Engineer: The target is a GIY-YIG nuclease family protein from Escherichia coli, possibly just one domain of it.
Target sequence: MKQQYLYLVYAVNRHTGNNAIKLGFTTNPSQRLQQLCKRNKHWQYSAMAVFKHPTKNYVKDDEQRIHEHFKRDRISSSYSFSESPTEHYNSYIDVDIFNTLIKLGYEWVNAPIQQQVPQSAMFEWC
The starting design is a 65-residue minibinder: QEFPEIKARPPGRSEGDVSRYVLQFKEDGKTNYLLVRAVLVEQSEDGTWIKLKLEDGEYIWAKQQ

The predicted pose of the binder on its target:
């Protein structure tokens, strides 16, 4: 089974200018950030933080549990003007989600983000 | 006495004087991290050290990169 990672990524709504944070999982953080930046017409993403669990490769269940735990802090679909608002949160929740990942045993890793991510975005997390 | 190091600052503007900091510190011989909300209340003359007031009112010194 391929190693799965959890990630937090900052987002700015292209329509409203509002800030948010997205929690997701991926087997390839660099590719995921590239896809997010290219494919999403509603959100501009930057500043991805990547988390690896030291002993398990399958982390999707943890992602689902975190989304359920923070369900009340999700932004609404009308606020996001987006087809996938359920994974986005008010950016103030970043402290709580980050520290929850640490409490669950995740290690914050500085994954290389290739040439399609602004250098300033990577610098802000690592 | 062990001092944390500022490892990163999340992007975006914080509310008022409160900023967010990723602190790196050693715990039981392991490197660990904590993201905190804090107010910068003092800085050393060369900028190497900053004093932060945490949400619980505690003050800490942290080393900048």
């Amino acid at each position: 089974m391929k190693q799965q990672y959890l990630y937090l990524v900052y987002a700015v709504n292209r329509h409203t200018g509002n800030n948010a944070i997205k929690l997701g999982f991926t087997t390839n953080p660099s590719q995921r950030l590239q896809q997010l930046c290219k494919r999403n017409k509603h959100w501009q993403y930057s500043a991805m933080a990547v988390f690896k669990h030291p002993t398990k490769n399958y982390v999707k269940d943890d992602e689902q549990r975190i989304h359920e735990h923070f369900k009340r802090d999700r932004i609404s679909s009308s606020y996001s003007f987006s087809e996938s608002p359920t994974e986005h949160y008010n950016s103030y929740i970043d402290v709580d989600i980050f520290n929850t990942l640490i409490k669950l045993g995740y290690e914050w890793v500085n994954a290389p983000i290739q040439q399609q991510v602004p250098q300033s975005a990577m610098f802000e997390w690592c | 006495q062990e001092f944390p190091e500022i490892k990163a600052r999340p992007p975006g503007r914080s509310e008022g004087d409160v900023s967010r900091y990723v602190l790196q510190f050693k715990e039981d011989g392991k490197t660990n991290y904590l993201l905190v909300r804090a107010v910068l209340v003092e800085q050393s003359e060369d900028g190497t050290w900053i004093k932060l007031k945490l949400e619980d009112g505690e003050y800490i010194w942290a080393k900048q990169q």
How does it sit?

Analyst: All structures and outcomes here are a model's predictions, plausible but unmeasured. The binder lays three strands against the target. Its Arg20, Leu35 and Arg37 gather around the target's helix at Asp94 to Asn99, and its Val22 and Tyr33 meet the target's Phe98 and Trp108. The first strand and following loop reach the target's Tyr10, Trp108 and Trp125. Each trial is compared with the parent, the best design so far.

Engineer: The first trial combines Ala8 to Phe, Arg9 to Ala, Asn32 to Thr and Leu35 to Val. On the target, Ala8 touches Trp108 and Trp125, Arg9 grazes Glu124 and Trp125, Asn32 grazes Ile102, and Leu35 meets Asp94, Val95, Phe98 and Asn99. Does this improve binding?

Analyst: No, predicted binding is far worse. The variant has no reliable placement, and the four mutations can't be judged separately.

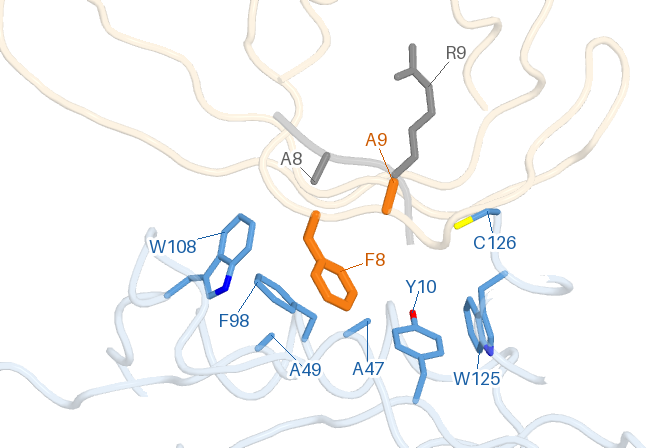
Ala8 to Phe and Arg9 to Ala near the target's Trp108 and Trp125, with old side chains gray, new ones orange and target residues blue. Dashes in these pictures mark polar contacts in a single prediction; the description keeps to bonds found in a majority of the models.

Engineer: Arg37 hydrogen-bonds to the backbone of the target's Tyr92 and rests against its Val95. What verdict would you give Arg37 to Gln?

Analyst: Unfavourable; predicted binding falls sharply, with no dependable pose. Glutamine can donate hydrogen bonds, but it probably lacks the reach or positive charge needed here.

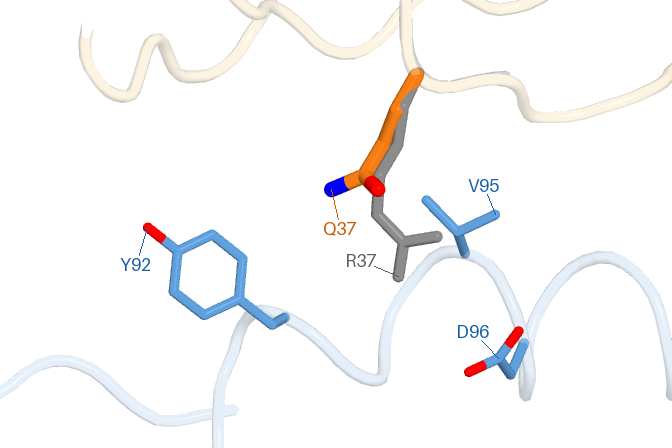
Arg37 to Gln, laid onto the parent's pose, near the target's Tyr92, Val95 and Asp96.

Engineer: Could Leu35 to Ile with Arg37 to Lys, both beside the target's Val95, give a tighter hold?

Analyst: No, the modelled hold is much looser and the placement uncertain. Lysine keeps the charge but lacks arginine's broad hydrogen-bonding head, while isoleucine branches close to the backbone. Either could matter.

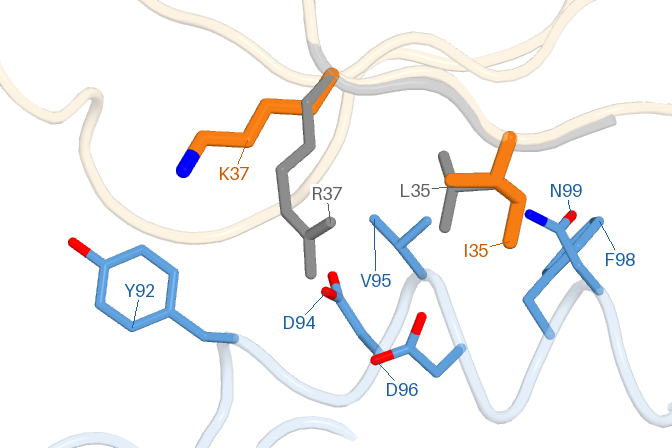
Leu35 to Ile and Arg37 to Lys, laid onto the parent's pose, near the target's Tyr92, Val95 and Phe98.

Engineer: Is Arg37 to Ile, at that contact with the target's Tyr92 and Val95, likely to make the binder stickier?

Analyst: No, it is predicted to be far less sticky, and no clear pose emerges. Isoleucine's side chain can't hydrogen-bond, which suggests that hydrophobic contact alone is insufficient here.

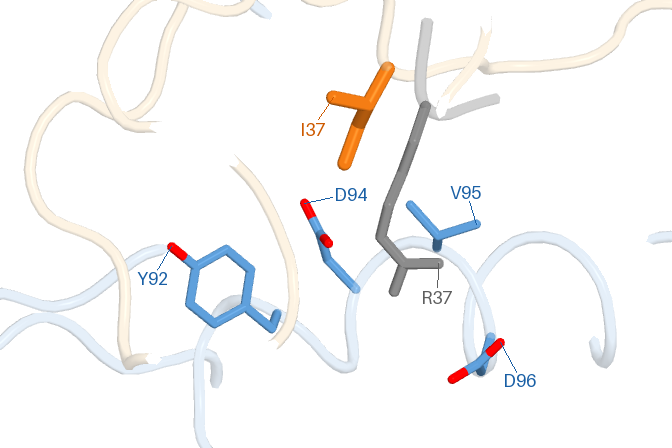
Arg37 to Ile, laid onto the parent's pose, near the target's Tyr92, Val95 and Asp96.

Engineer: Pro10 lies against the target's Tyr10 and Trp125, and Leu35 against its helix. Tell me whether Pro10 to Asn with Leu35 to Thr improves affinity.

Analyst: No, computed affinity drops steeply, leaving no trustworthy arrangement. Both mutations put polar groups at largely hydrophobic contacts, a possible cause.

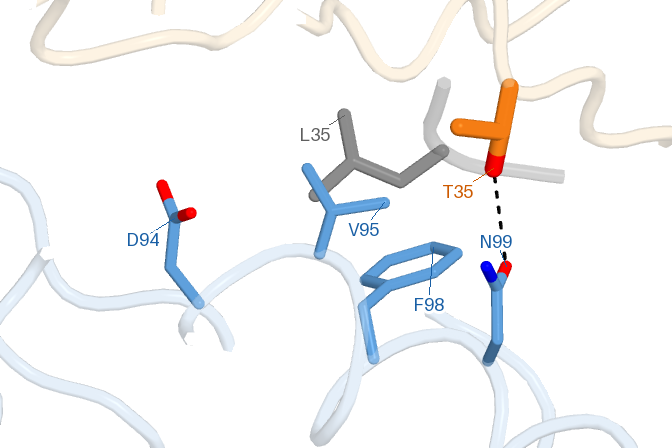
Leu35 to Thr near the target's Asp94, Val95, Phe98 and Asn99.

Engineer: Leu35 touches the target's Asp94, Val95 and Phe98, and its backbone hydrogen-bonds to the target's Asn99. Does the Leu35 to Ala variant lose affinity?

Analyst: No, it makes a large predicted gain and becomes the parent. Alanine gives up the Asp94 contact but keeps the rest, and the binder's Arg37 now forms a salt bridge with the target's Asp96. The smaller side chain may let the strand settle better against the helix.

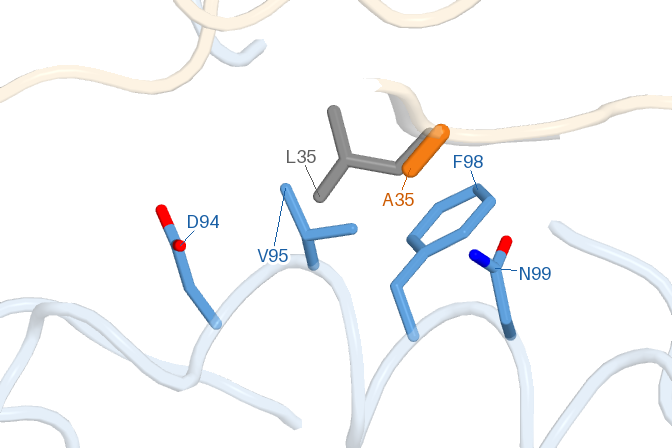
Leu35 to Ala near the target's Asp94, Val95, Phe98 and Asn99.

Engineer: Arg20 touches the target's Val95 and pairs with its Asp94, while Arg37 pairs with its Asp96. Does Arg20 to His with Arg37 to Ile improve binding?

Analyst: No, predicted binding is much worse, and the binder finds no convincing position. Removing both positive charges probably leaves those aspartates without partners.

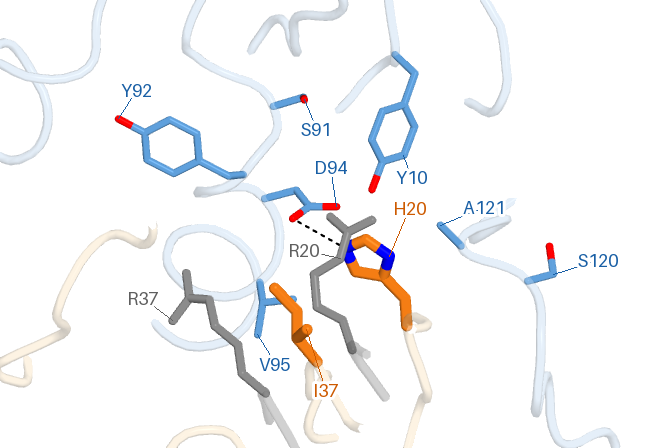
Arg20 to His and Arg37 to Ile near the target's Tyr92, Asp94 and Val95.

Engineer: Leu34 now only brushes the target's Asn99, and Arg37 holds its Tyr92, Val95 and Asp96. What is your verdict on Leu34 to Val with Arg37 to Tyr?

Analyst: Unfavourable; predicted binding goes down a long way, and the pose moves. Valine still brushes Asn99. Tyrosine keeps the Tyr92 hydrogen bond and Val95 contact but loses the salt bridge, hinting that charge matters too.

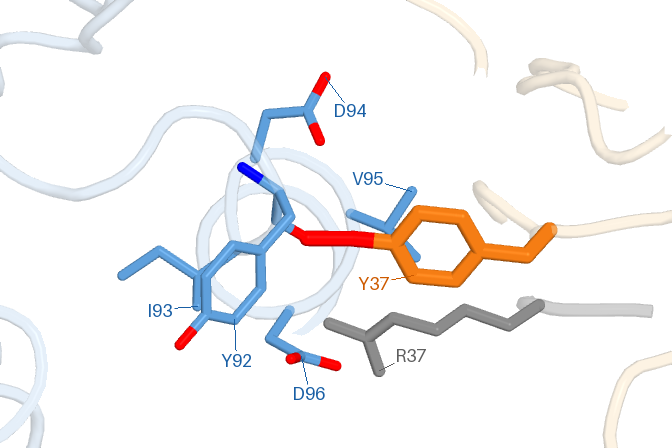
Arg37 to Tyr near the target's Tyr92, Val95 and Asp96.

Engineer: Take Arg9 to Gln, Pro10 to Lys, Gly12 to Thr and Tyr33 to Leu. Arg9 and Gly12 have no lasting contact, Pro10 grazes the target's Tyr10 and Asp94, and Tyr33 meets its Phe98 and Trp108. Could these tighten the hold?

Analyst: No, the modelled hold is looser. Leu33 keeps both contacts and adds the target's Ile102, Gln9 reaches its Trp108, and Arg13 its Tyr10. But the binder shifts, Lys7 leaving the target's Trp108 and Pro11 its Tyr10 and Ala47. Those losses may outweigh the gains.

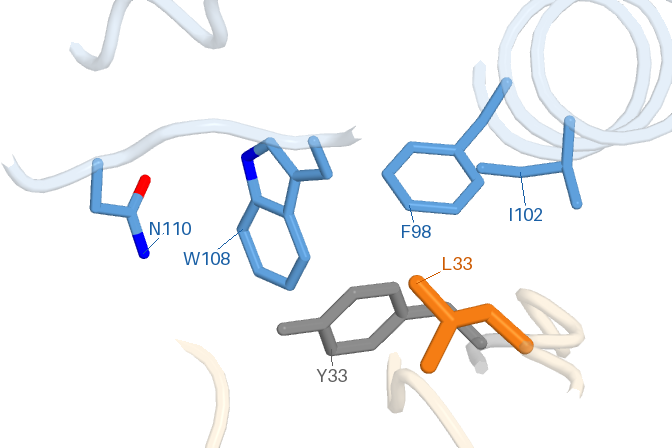
Tyr33 to Leu near the target's Phe98, Ile102 and Trp108.

Engineer: Consider Ala8 to Ser, Glu15 to Pro, Arg20 to Gln and Tyr33 to Val. On the target, Ala8 skims Trp108, Glu15 skims Tyr92, Arg20 pairs with Asp94, and Tyr33 covers Phe98 and Trp108. Is this likely to be stickier?

Analyst: No, it is expected to be far less sticky, with no settled pose. Removing a salt bridge and an aromatic ring could each contribute.

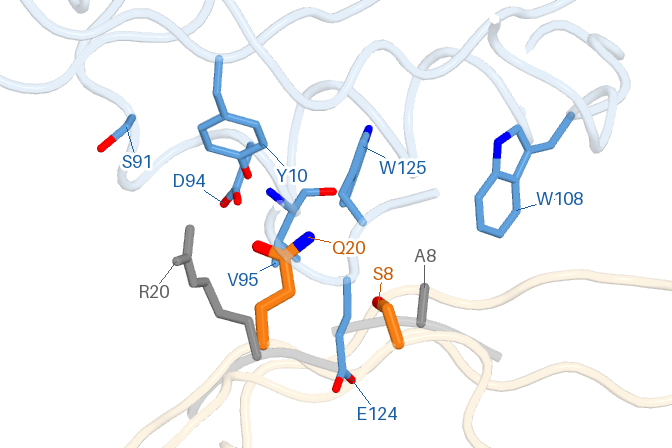
Arg20 to Gln and Ala8 to Ser, laid onto the parent's pose, near the target's Asp94, Val95 and Trp108.

Engineer: On the target, Pro11 touches Tyr10, Ala47 and Phe123, Glu15 skims Tyr92, and Val22 and Tyr33 share Phe98 and Trp108. Tell me whether Pro11 to Met, Glu15 to Lys, Val22 to Ile and Tyr33 to Trp together improve affinity.

Analyst: Yes, predicted affinity improves, and all four carry forward. In a shifted pose, Met11 reaches the target's Asp94, Val95 and Phe98. Ile22 and Trp33 keep the aromatic contacts, Trp33 adds the target's Ala111, and Lys15 has no steady partner. Lys7 leaves the target's Trp108, but Arg9 meets its Pro112 and Gly12 makes a backbone hydrogen bond to its Tyr10. Fuller hydrophobic cover around Phe98 may explain the gain, though no mutation is isolated.

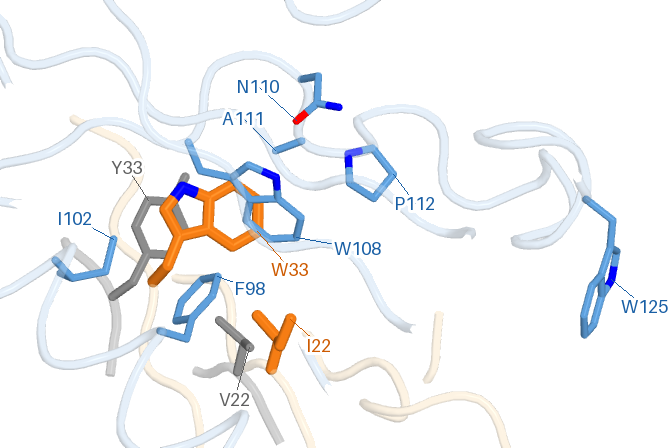
Tyr33 to Trp and Val22 to Ile near the target's Phe98, Trp108 and Ala111.

Engineer: Arg13 now touches the target's Tyr10 and Val12 and hydrogen-bonds to its Ser46. Arg20 meets its Tyr92, Asp94 and Val95. Does the variant with Arg13 to Ile and Arg20 to Met lose affinity?

Analyst: Yes, much predicted affinity is lost. Ile13 touches the target's Tyr10 and Asn19, without the hydrogen bond. Met20 loses the salt bridge and lies against the target's Asp94, Val95 and Phe98, which Met11 vacates. The two methionines may compete for that patch.

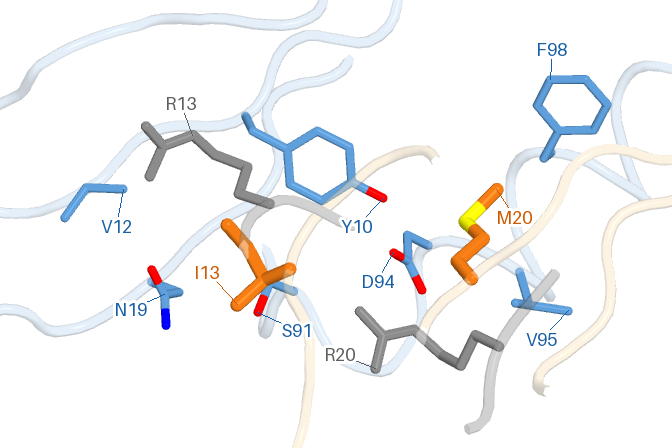
Arg20 to Met and Arg13 to Ile near the target's Tyr10, Asn19, Asp94 and Phe98.

Engineer: Ala35 sits against the target's Val95 and Phe98, and Arg37 bonds to its Tyr92 and Asp96. Does Ala35 to Met with Arg37 to Lys improve binding?

Analyst: No, computed binding is far worse. Met35 keeps alanine's contacts, but Lys37 retains only the target's Val95, and Met11 leaves the helix as the pose shifts. Added bulk and lost polar bonds are both plausible causes.

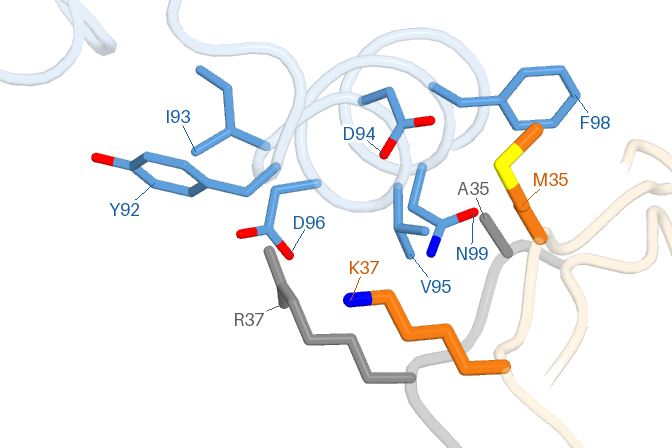
Ala35 to Met and Arg37 to Lys near the target's Tyr92, Val95, Asp96 and Phe98.

Engineer: What verdict would you give Gly12 to Arg, Ser19 to Arg, Arg20 to Lys and Ile22 to Asp? Ser19 has no steady partner. On the target, Gly12 bonds to Tyr10, Arg20 pairs with Asp94, and Ile22 touches Phe98 and Trp108.

Analyst: Unfavourable; predicted binding falls heavily, with no credible pose. Burying aspartate's charge against aromatic rings is probably costly, though the other mutations may contribute.

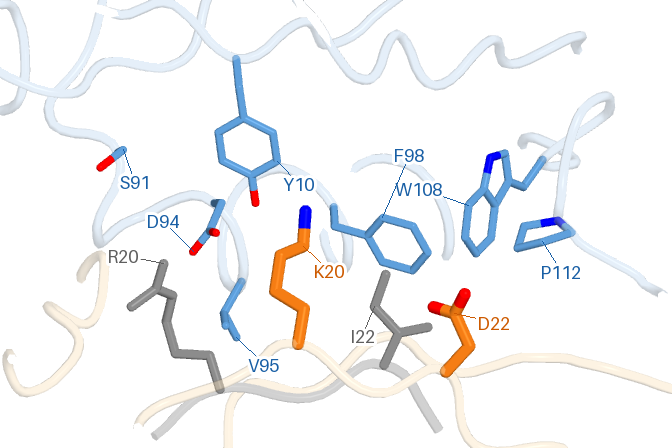
Arg20 to Lys and Ile22 to Asp, laid onto the parent's pose, near the target's Asp94, Phe98 and Trp108.

Engineer: Could Ile22 to Ala, at the target's Phe98 and Trp108, with Arg37 to Asn, at its Tyr92, Val95 and Asp96, give a tighter hold?

Analyst: No, the modelled hold is far looser and the binder moves. Ala22 keeps only Trp108, and Asn37 just grazes Val95. Both seem too short to reach their other partners.

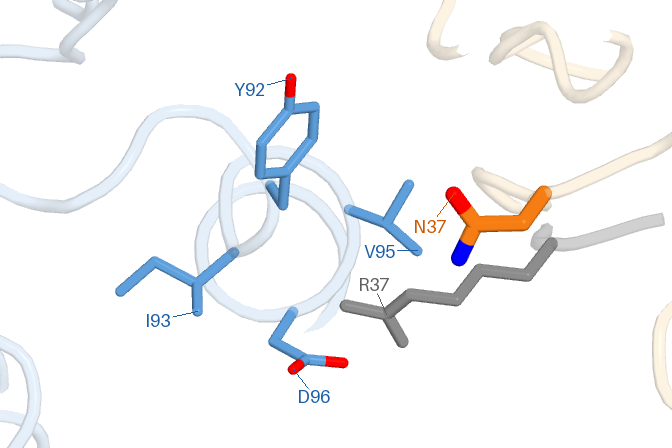
Arg37 to Asn near the target's Tyr92, Val95 and Asp96.

Engineer: Glu5 and Val41 have no steady target contact, Met11 lies on the target's helix, and Arg13 meets its Tyr10, Val12 and Ser46. Are Glu5 to Asn, Met11 to Gln, Arg13 to Phe and Val41 to Ile likely to add stickiness?

Analyst: No, the variant is predicted to be much less sticky. Phe13 adds the target's Asn19 and Ser91, but Gln11 trades the helix for its Tyr10, and the hydrogen bonds from Gly12 and Arg13 disappear. Polar glutamine may suit the helix patch poorly.

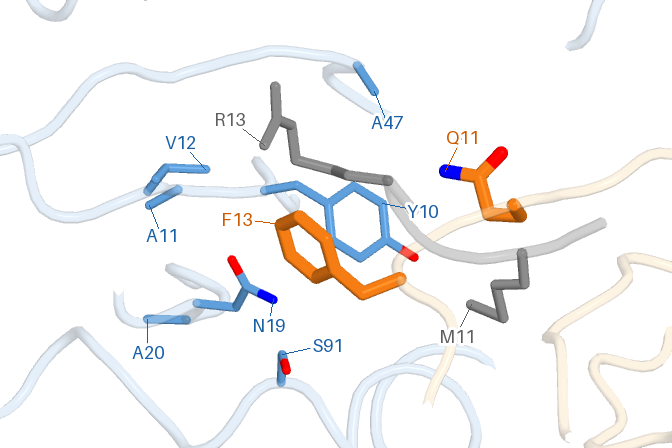
Arg13 to Phe and Met11 to Gln near the target's Tyr10, Val12, Asn19 and Ser91.

Engineer: Arg20 meets the target's Tyr92, Asp94 and Val95, while Lys30 has no regular partner. Tell me whether Arg20 to Lys with Lys30 to Glu improves affinity.

Analyst: No, expected affinity drops greatly. Lys20 keeps the salt bridge but loses Tyr92. The pose shifts, parting Met11 from the target's Phe98 and Gly12 from its Tyr10. Arginine's shape may matter as well as its charge, although Glu30 could act indirectly.

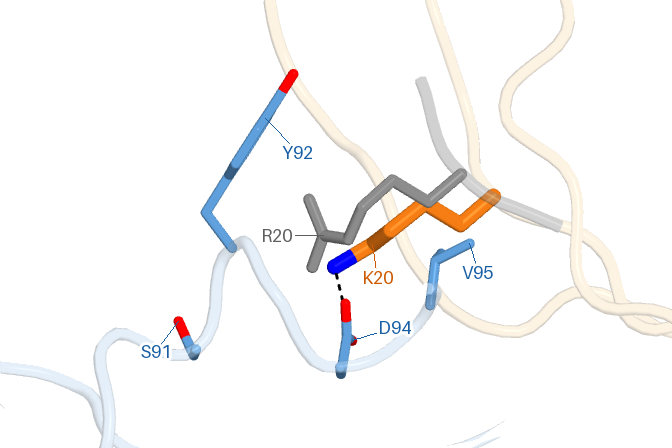
Arg20 to Lys near the target's Tyr92, Asp94 and Val95.

Engineer: Arg13 contacts the target's Tyr10, Val12 and Ser46, and Leu34 brushes its Asn99. Does the variant with Arg13 to Pro and Leu34 to Glu lose affinity?

Analyst: No, it gains predicted affinity and becomes the parent. Pro13 touches the target's Tyr10 and Asn19, giving up the Ser46 hydrogen bond, and Glu34 still only brushes Asn99. These contacts don't explain the gain. Proline might steady the loop, but neither mutation appears alone.

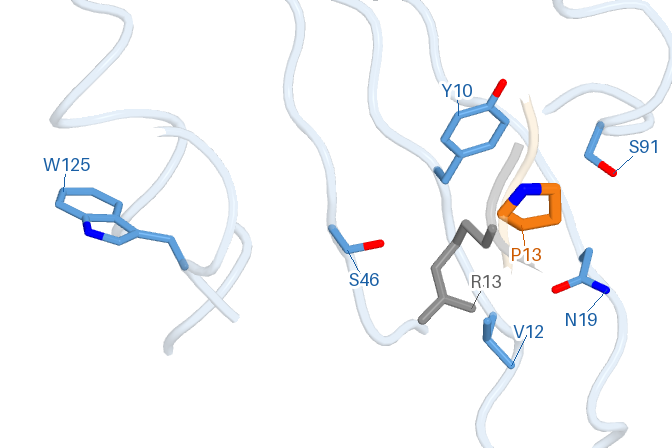
Arg13 to Pro near the target's Tyr10, Val12, Asn19 and Ser46.

Engineer: Lys7 and Gln65 graze the target's Gln114, Met11 lies on its helix, and Gly12 bonds to its Tyr10. Do Lys7 to Val, Met11 to Val, Gly12 to Tyr and Gln65 to Phe improve binding?

Analyst: No, predicted binding is far worse. Val7 and Phe65 press closer to the target's Gln114, but the pose moves. Val11 swaps the helix for the target's Tyr10, Tyr12 loses the backbone bond, and Pro13 and Arg20 each lose a contact. Disturbing the loop probably costs more than the peripheral contacts return.

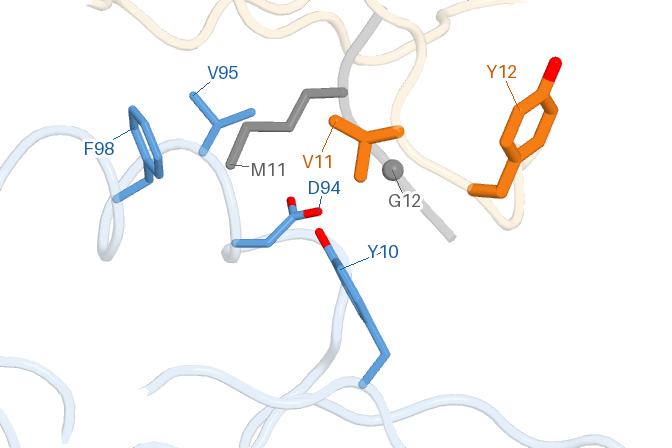
Met11 to Val and Gly12 to Tyr near the target's Tyr10, Asp94, Val95 and Phe98.

Engineer: Which design is best overall?

Analyst: The one carrying Pro11 to Met, Arg13 to Pro, Glu15 to Lys, Val22 to Ile, Tyr33 to Trp, Leu34 to Glu and Leu35 to Ala. Its predicted binding is far better than the starting design's, with a confidently modelled interface.
Final sequence: QEFPEIKARPMGPSKGDVSRYILQFKEDGKTNWEAVRAVLVEQSEDGTWIKLKLEDGEYIWAKQQ

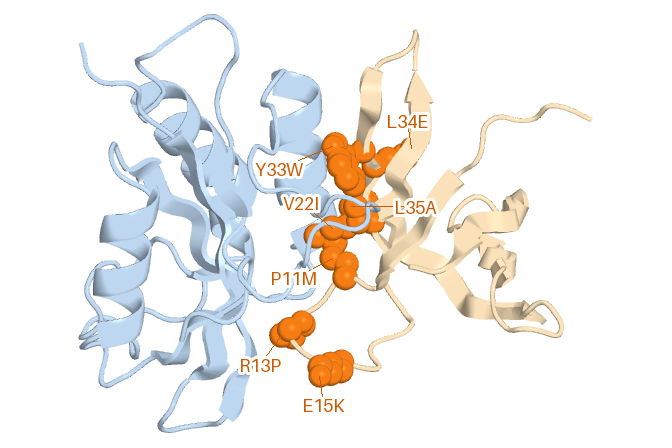
The whole final complex, target pale blue and binder pale orange, with side chains that differ from the start as orange spheres.

Engineer: What does this target want from a binder?

Analyst: The predictions favor hydrophobic cover over the target's Val95, Phe98 and Trp108, flanked by two arginines. The binder's Arg20 pairs with the target's Asp94, and Arg37 with its Asp96 and Tyr92 backbone. Position 35 favors small alanine, with its backbone bonded to the target's Asn99. These preferences are clearest at binder positions 35 and 37, where single mutations support them.

From combined mutations, the predictions also favor a long hydrophobic Met11, a branched Ile22 and a broad aromatic Trp33, with Gly12 and Pro13 beside the target's Tyr10. They argue against replacing either arginine, even with lysine, adding bulk at 12 or 35, or putting short or polar side chains at 11 or 22.